The target was a nitroreductase family deazaflavin-dependent oxidoreductase.

Target sequence: MASKSFKRLRRVGDRQTLRLTHYGRKTGRPYDVTIWYLVDDDRLYLVSANAARNWVRNVKVRPAISLRVGDEVFDGNVRAITDAQEREKVNRLVERKYWFVIPILRLGRLLRLGRFFASIGIIRDNSIAFEVILADD

Starting minibinder sequence: SELDAIIAAMESLKIMLTSKTEEEAVRKVKKVAKKYKQPKTEKEIRNGVRGVFDNPKGLFVEFGDDAKAAEYLKLFQ

The two are predicted to dock like this:
């Protein structure tokens, strides 16, 4: 089941973030951003706590992307995760991988009122998730 | 409790940001997790520690630009 691309991704090992190359929805120009990601089994996920971010808007229109994880580059296409059960799985993966941050950001919300809660948005309100279908090597 | 989870995360992140080695951080974070009854595996703790040692700002990249990430990081230094 694991593609050559996923075997290569596994050899890179766990990283905190990856570098995403996404393409401007109007111009087609490439842009790079450092974001969170998750790997579970043979699946790769990208997440954002804020669906209004430019990379999210871009990949919704232009799903072809490149990713750098460590020193390795991968090509793929995203699909949005809209199924509630699949999304809940991704939410649990985020909480497991980034557990050092989520309770702290909840505290920051409490200290900075509800506006911060909305802006921090930790995968609950305006968050979004995608699966990356990696191109095979 | 919710409060216990918040305290454990804050103490753990401070340990990871101030420890000289990953092994020191892992040892201390394991103690914090036990103290506040946070059921984390050793693998989860080691992965978290390594992530912070490699890129401490990476935990905060989802919350805006680099200035926002640095601002949140300052809360724990």

All structures and binding effects described here were predicted by computation rather than measured.

## Round 1: A5R/M10V

For binding to the target, A5R/M10V was predicted to be about neutral. In the binder's first helix, A5 had grazed target P103, whereas R5 lay near the like charge of target R106. V10 preserved the packing of M10 against target I104, and other binder residues gained contacts with target W99 and F100. These gains may have offset some repulsion, but the swaps were not tested separately. The starting design remained the parent, the best design so far and the basis for the next variant.

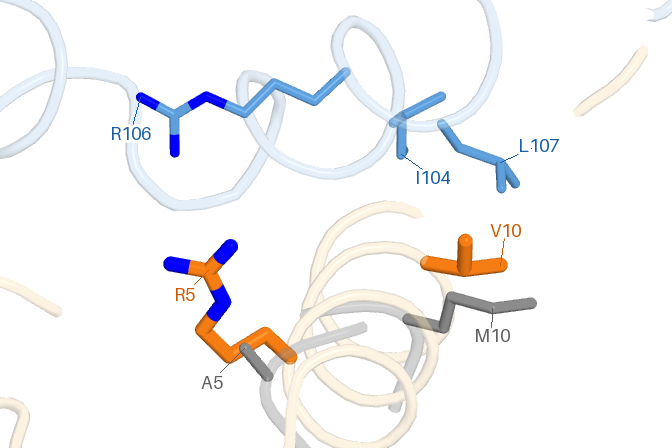
A5R/M10V near target I104, R106 and L107, with old side chains in gray, new ones in orange and target residues in blue. Each close-up shows one of several predicted models, with close polar atoms joined by dashes; the text follows the consensus of the predictions, so the two can differ.

## Round 2: K40V

For this binder, K40V helped predicted binding. The loop residue rested against target W99 both before and after the swap, and a compact, uncharged valine plausibly suited the indole ring better than a flexible lysine. Binder L59 and Y72 also gained packing against target F100 and F116, respectively, while binder E62 lost its packing against target S48. K40V was carried forward.

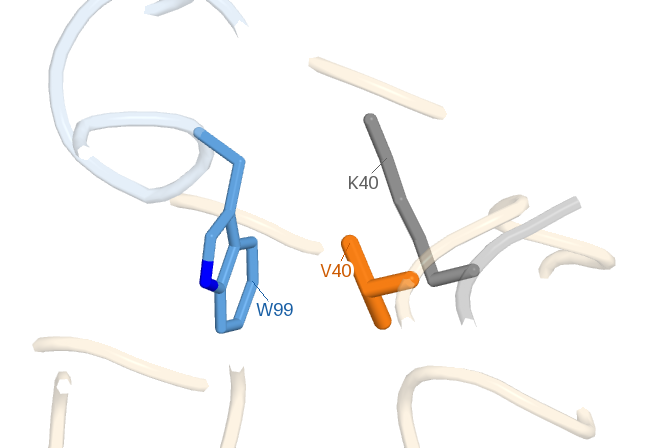
K40V beside target W99.

## Round 3: I6E

The I6E variant was predicted to be a weaker binder than the parent. In helix 1, I6 had lain against target P103 and L107, but glutamate retained only P103. A carboxylate was probably a poor match for this nonpolar helical surface, and a new contact between binder L13 and target I104 did not compensate.

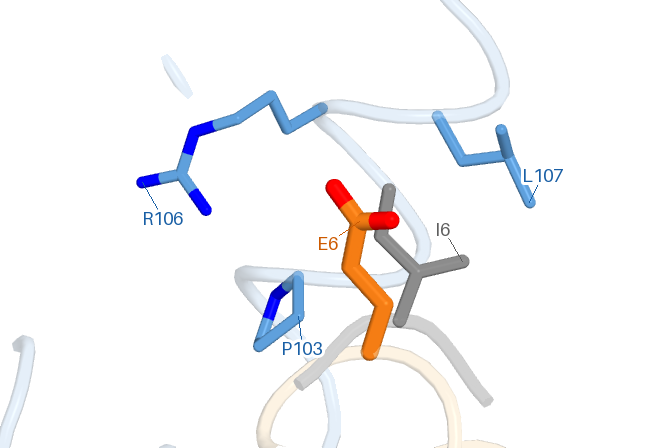
I6E with target P103, R106 and L107.

## Round 4: E44W

In the computed comparison, E44W was detrimental to binding. The helix 3 glutamate had formed a salt bridge with target R96, whereas tryptophan merely leaned against that arginine, suggesting that a polar partner served better here than a bulky ring. Elsewhere, binder E62 regained packing against target S48, and binder Y72 lost contact with target F116.

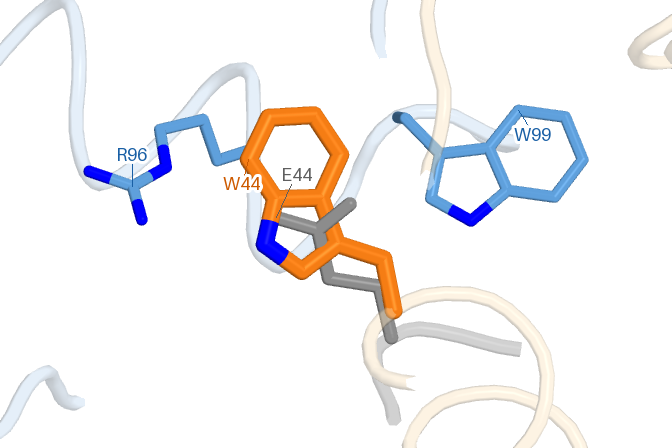
E44W next to target R96 and W99.

## Round 5: A9K/R50N

The A9K/R50N pair severely hindered predicted binding. In the parent, A9 of helix 1 nestled among target F100, P103 and I104, and R50 of helix 3 lay near the like-charged target R15. The variant could not be placed reliably on the target, so its contacts offered no explanation. Lysine may have been too large and polar for the space around alanine, although a contribution from R50N could not be excluded.

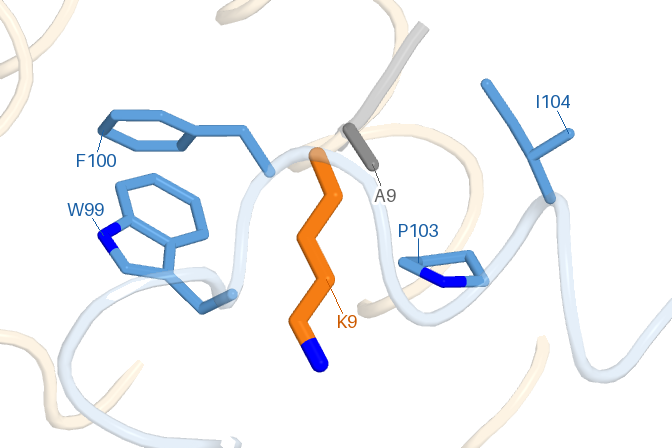
The A9K swap among target W99, F100, P103 and I104.

## Round 6: R50Q/D54L

The R50Q/D54L variant was expected to bind more weakly than the parent. Both swaps lay in helix 3. R50Q removed a positive charge near target R15 and left a marginal contact with target D14, while D54L exchanged a salt bridge to R15 for a glancing touch. Losing the attraction may have outweighed any relief from repulsion.

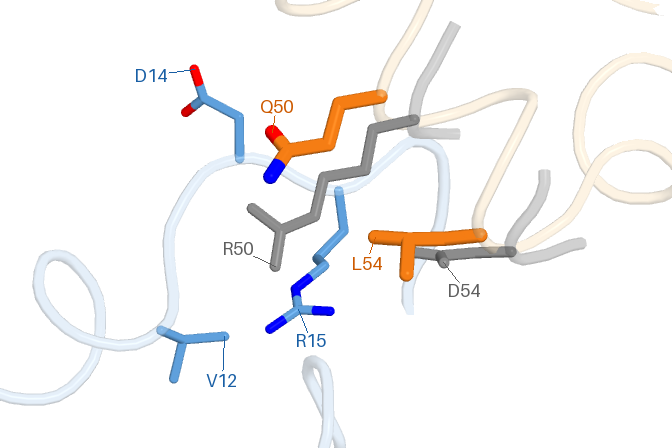
R50Q/D54L alongside target V12, D14 and R15.

## Round 7: V61W/E62N

For target binding, V61W/E62N was modelled as detrimental. In the binder loop following helix 3, V61 had contacted target strand residues T34 and I35, whereas W61 met V33 and T34. N62 still lay against target W36 and hydrogen-bonded to target R53, but lacked the glutamate's salt bridge to R53 and its hydrogen bond to the target A49 backbone. Either swap could have accounted for the decline.

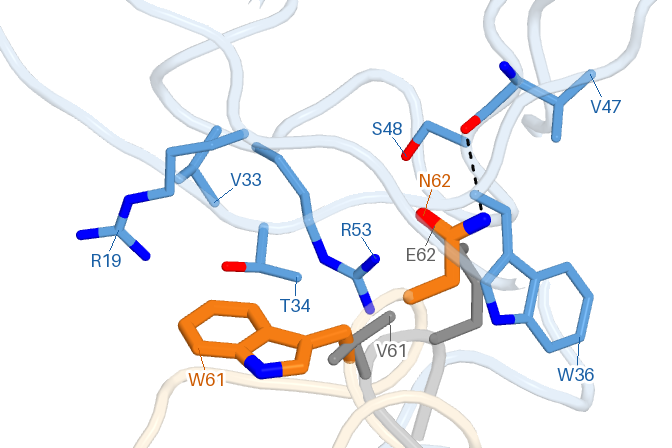
V61W/E62N with target V33, T34, W36 and R53.

## Round 8: E62R

In this binder, E62R hindered predicted binding. Arginine packed against target W36 and A49 but made none of the glutamate's polar contacts with target A49 and R53. This single swap suggested that the acidic group mattered and that packing alone could not replace it.

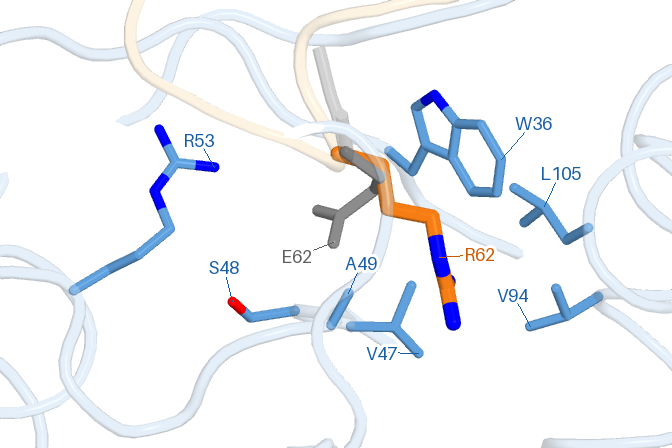
E62R near target W36, S48, A49 and R53.

## Round 9: F76Y

The F76Y variant was computed to be a weaker binder than the parent. F76, in helix 4, had sat against target I104, which tyrosine only brushed. The added hydroxyl may have been unwelcome in this nonpolar setting, and restored packing between binder E62 and target S48 did not make up the difference.

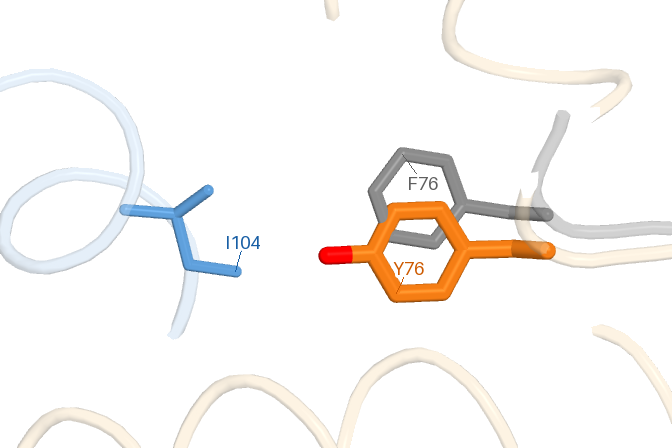
F76Y beside target I104.

## Round 10: I6R

For binding to the target, I6R was predicted to be detrimental. Like glutamate at this helix 1 position, arginine kept target P103 and lost L107. Among other shifts, binder M10 reached L107 instead, while binder Y72 parted from target F116. Since both charges fared worse than isoleucine, the position appeared to need hydrophobic character.

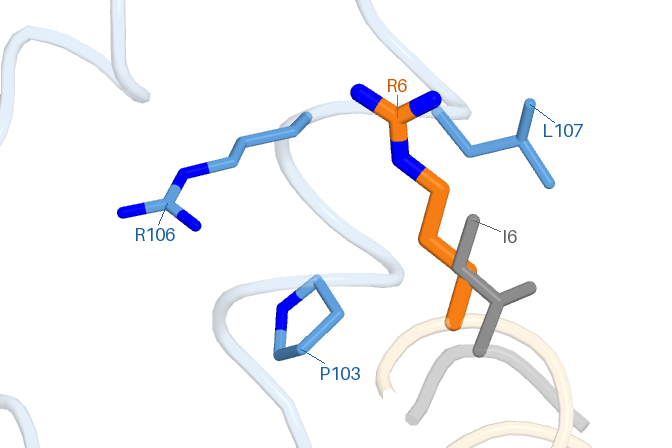
I6R with target P103, R106 and L107.

## Round 11: A9F

The A9F swap greatly hindered modelled binding. Phenylalanine retained the alanine's contacts with target F100, P103 and I104 and added V101, and binder E2 reached target R106. However, binder M10 lost target I104, and binder S12 and V29 both lost target W99. The ring probably wedged helix 1 out of position, gaining local contact at the expense of the surrounding fit.

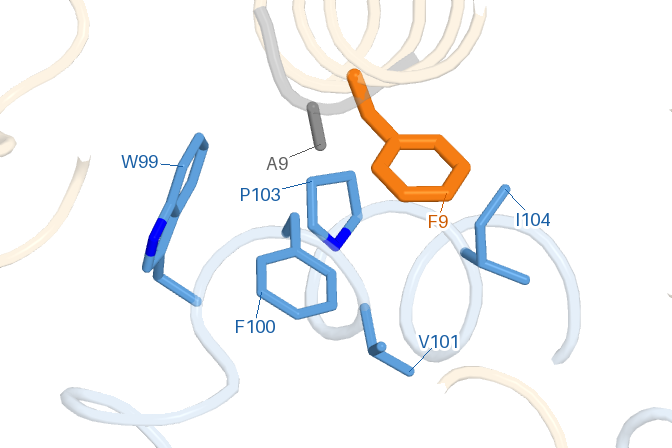
A9F among target W99, F100, V101, P103 and I104.

## Round 12: G51Q

The G51Q variant had weaker predicted binding than the parent. The helix 3 glycine had scarcely touched target Q16, whereas glutamine hydrogen-bonded to target D14 and lay against R15 and Q16 in the same loop. Binder E62 also gained packing and a hydrogen bond with target S48. These added contacts did not explain the result.

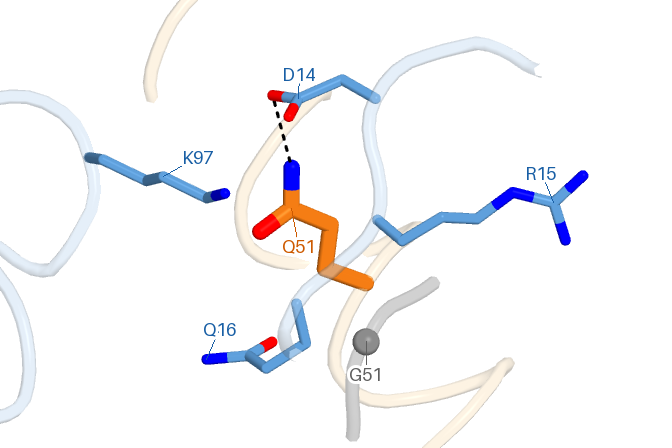
G51Q next to target D14, R15 and Q16.

## Round 13: L59P

For binding to the target, L59P was predicted to be beneficial. Leucine had reached from the binder loop to target Q16, F100 and V101, while proline rested against F100 alone. Because proline restricts the backbone, it may have held the loop in a conformation suited to the target despite its smaller footprint. L59P joined K40V in the parent.

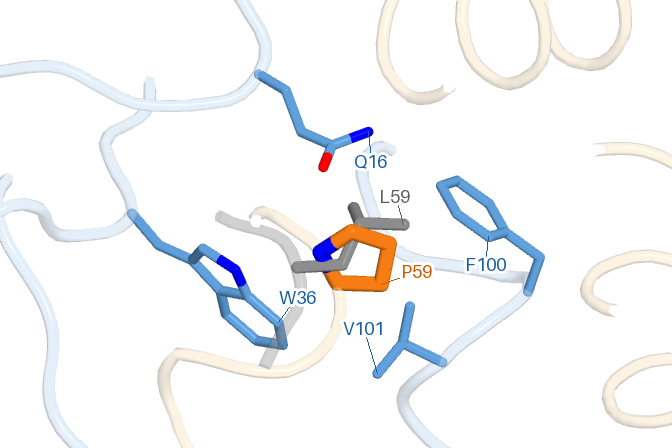
L59P near target Q16, W36, F100 and V101.

## Round 14: G58L/F63Y

Together, the G58L/F63Y swaps strongly hindered computed binding. In the same binder loop, the backbone hydrogen bond from G58 to target W36 gave way to leucine packing against target Q16, T17 and F100. Y63 kept target V101 and L105, lost I104, and gained I120, I122 and a backbone hydrogen bond with G121. Binder Y72 also reached target I120, but binder I45, N55 and V61 lost their respective contacts with target W99, T17 and I35. The loop appeared to have been displaced, though neither swap could be blamed individually.

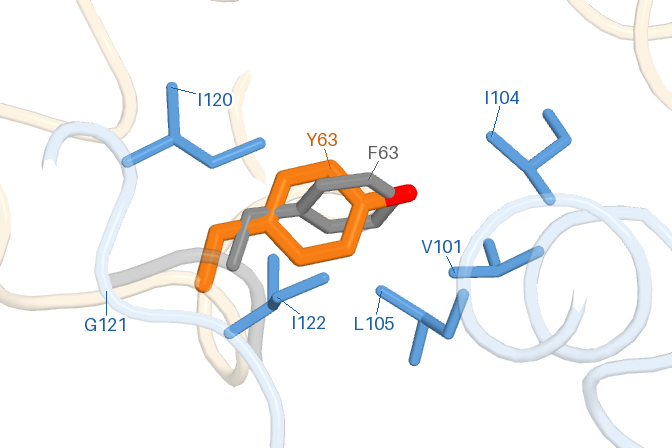
The F63Y swap with target V101, I104, L105, I120, G121 and I122.

## Round 15: A9Y

The A9Y variant was predicted to be a far weaker binder than the parent. No dependable bound arrangement emerged, so the tyrosine's contacts were unknown. Taken with the phenylalanine and lysine variants, this suggested that target F100, P103 and I104 left room for only a small side chain at this point on the binder's first helix.

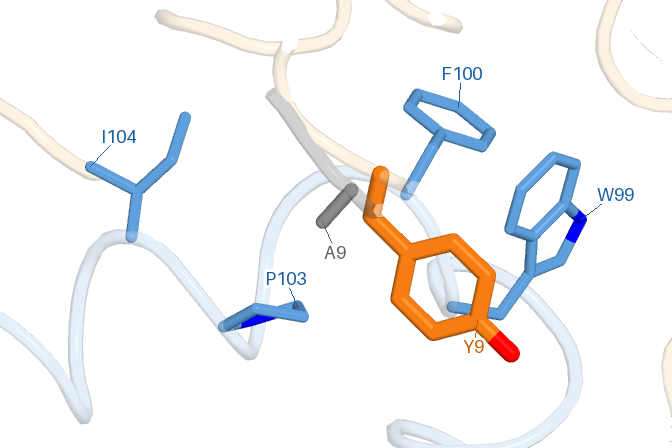
A9Y among target W99, F100, P103 and I104.

## Round 16: A33I

For target binding, A33I was computed to be roughly neutral. The helix 2 alanine had made no consistent contact with the target, and isoleucine extended to target W99. At the same time, binder I45 lost W99 and binder V61 lost target I35, so the gain and losses may have cancelled. The swap was not retained.

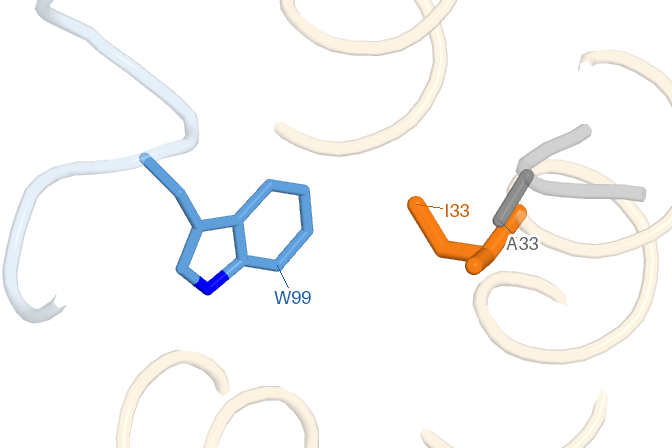
A33I beside target W99.

## Round 17: P59Q

For this binder, P59Q was expected to hinder binding. Glutamine kept the loop's contact with target F100 and added packing and a hydrogen bond with target Q16, but binder I45 and V61 drew away from target W99 and I35, respectively. Proline had now outperformed both leucine and glutamine, consistent with loop shape mattering more here than side-chain reach.

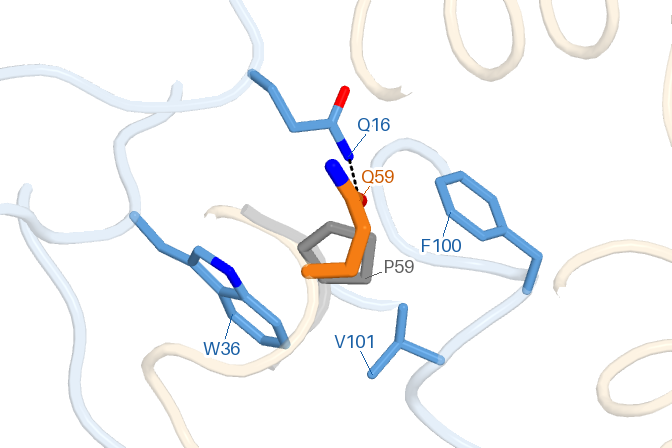
P59Q near target Q16, W36, F100 and V101.

## Round 18: E44Q/D54E

The E44Q/D54E variant was predicted to be a stronger binder than the parent. In helix 3, E44 had made a salt bridge with target R96 and a backbone hydrogen bond to target W99, whereas Q44 hydrogen-bonded to the R96 backbone. D54 no longer had a stable target contact in this parent, and the longer E54 formed a salt bridge with target R15. The extra reach may have helped, but the effects of the two swaps could not be separated. Both were carried forward.

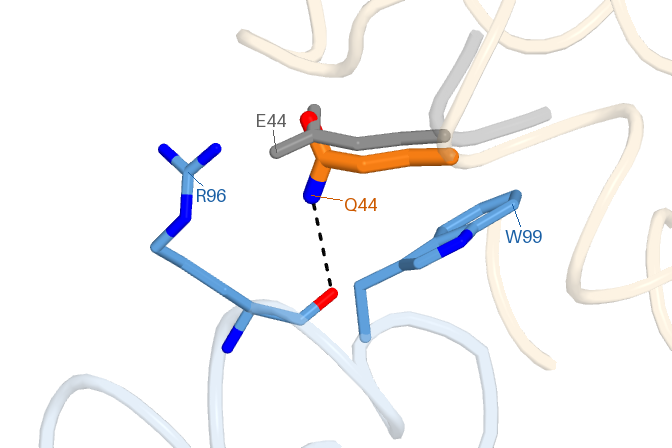
The E44Q swap next to target R96 and W99.

## Round 19: M10F

For binding to the target, M10F was modelled as about neutral, and the parent was kept. Phenylalanine lay against target I104 as methionine had, and binder V61 gained a contact with target T17. Together with the earlier valine-containing variant, this suggested that this helix 1 position tolerated hydrophobic side chains of different sizes.

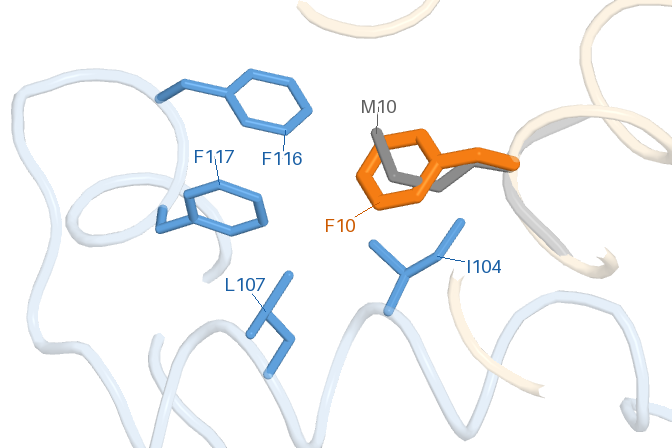
M10F with target I104, L107, F116 and F117.

## The final design and the target's preferences

The best design of the series carried K40V/E44Q/D54E/L59P. It ranked far above the starting design in predicted binding, and its interface was modelled with confidence.

Final sequence: SELDAIIAAMESLKIMLTSKTEEEAVRKVKKVAKKYKQPVTEKQIRNGVRGVFENPKGPFVEFGDDAKAAEYLKLFQ

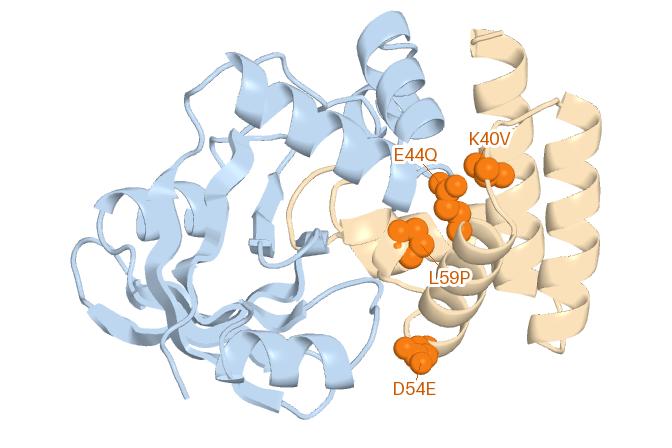
The final complex, with the target in pale blue, the binder in pale orange and the side chains of K40V/E44Q/D54E/L59P as orange spheres.

The predictions favored a close, nonpolar fit over target W99, F100, P103, I104 and L107. On the binder, this meant a hydrophobic residue at position 6, a small alanine at 9, valine over lysine at 40 and phenylalanine over tyrosine at 76, with more latitude at 10. In the binder loop, they favored proline at 59 and glutamate at 62, which engaged target W36, S48, A49 and R53. At the polar edge, binder Q44 and E54 were preferred as a pair, facing target R96 and R15, respectively.

The predictions argued most strongly against bulk at binder position 9 and against the combined G58L/F63Y swaps. They also disfavored either charge at 6, tryptophan at 44, glutamine in place of G51 and charge reversal at 62. Overall, they favored preserving the fit of the first helix and the loop over adding contacts with larger side chains.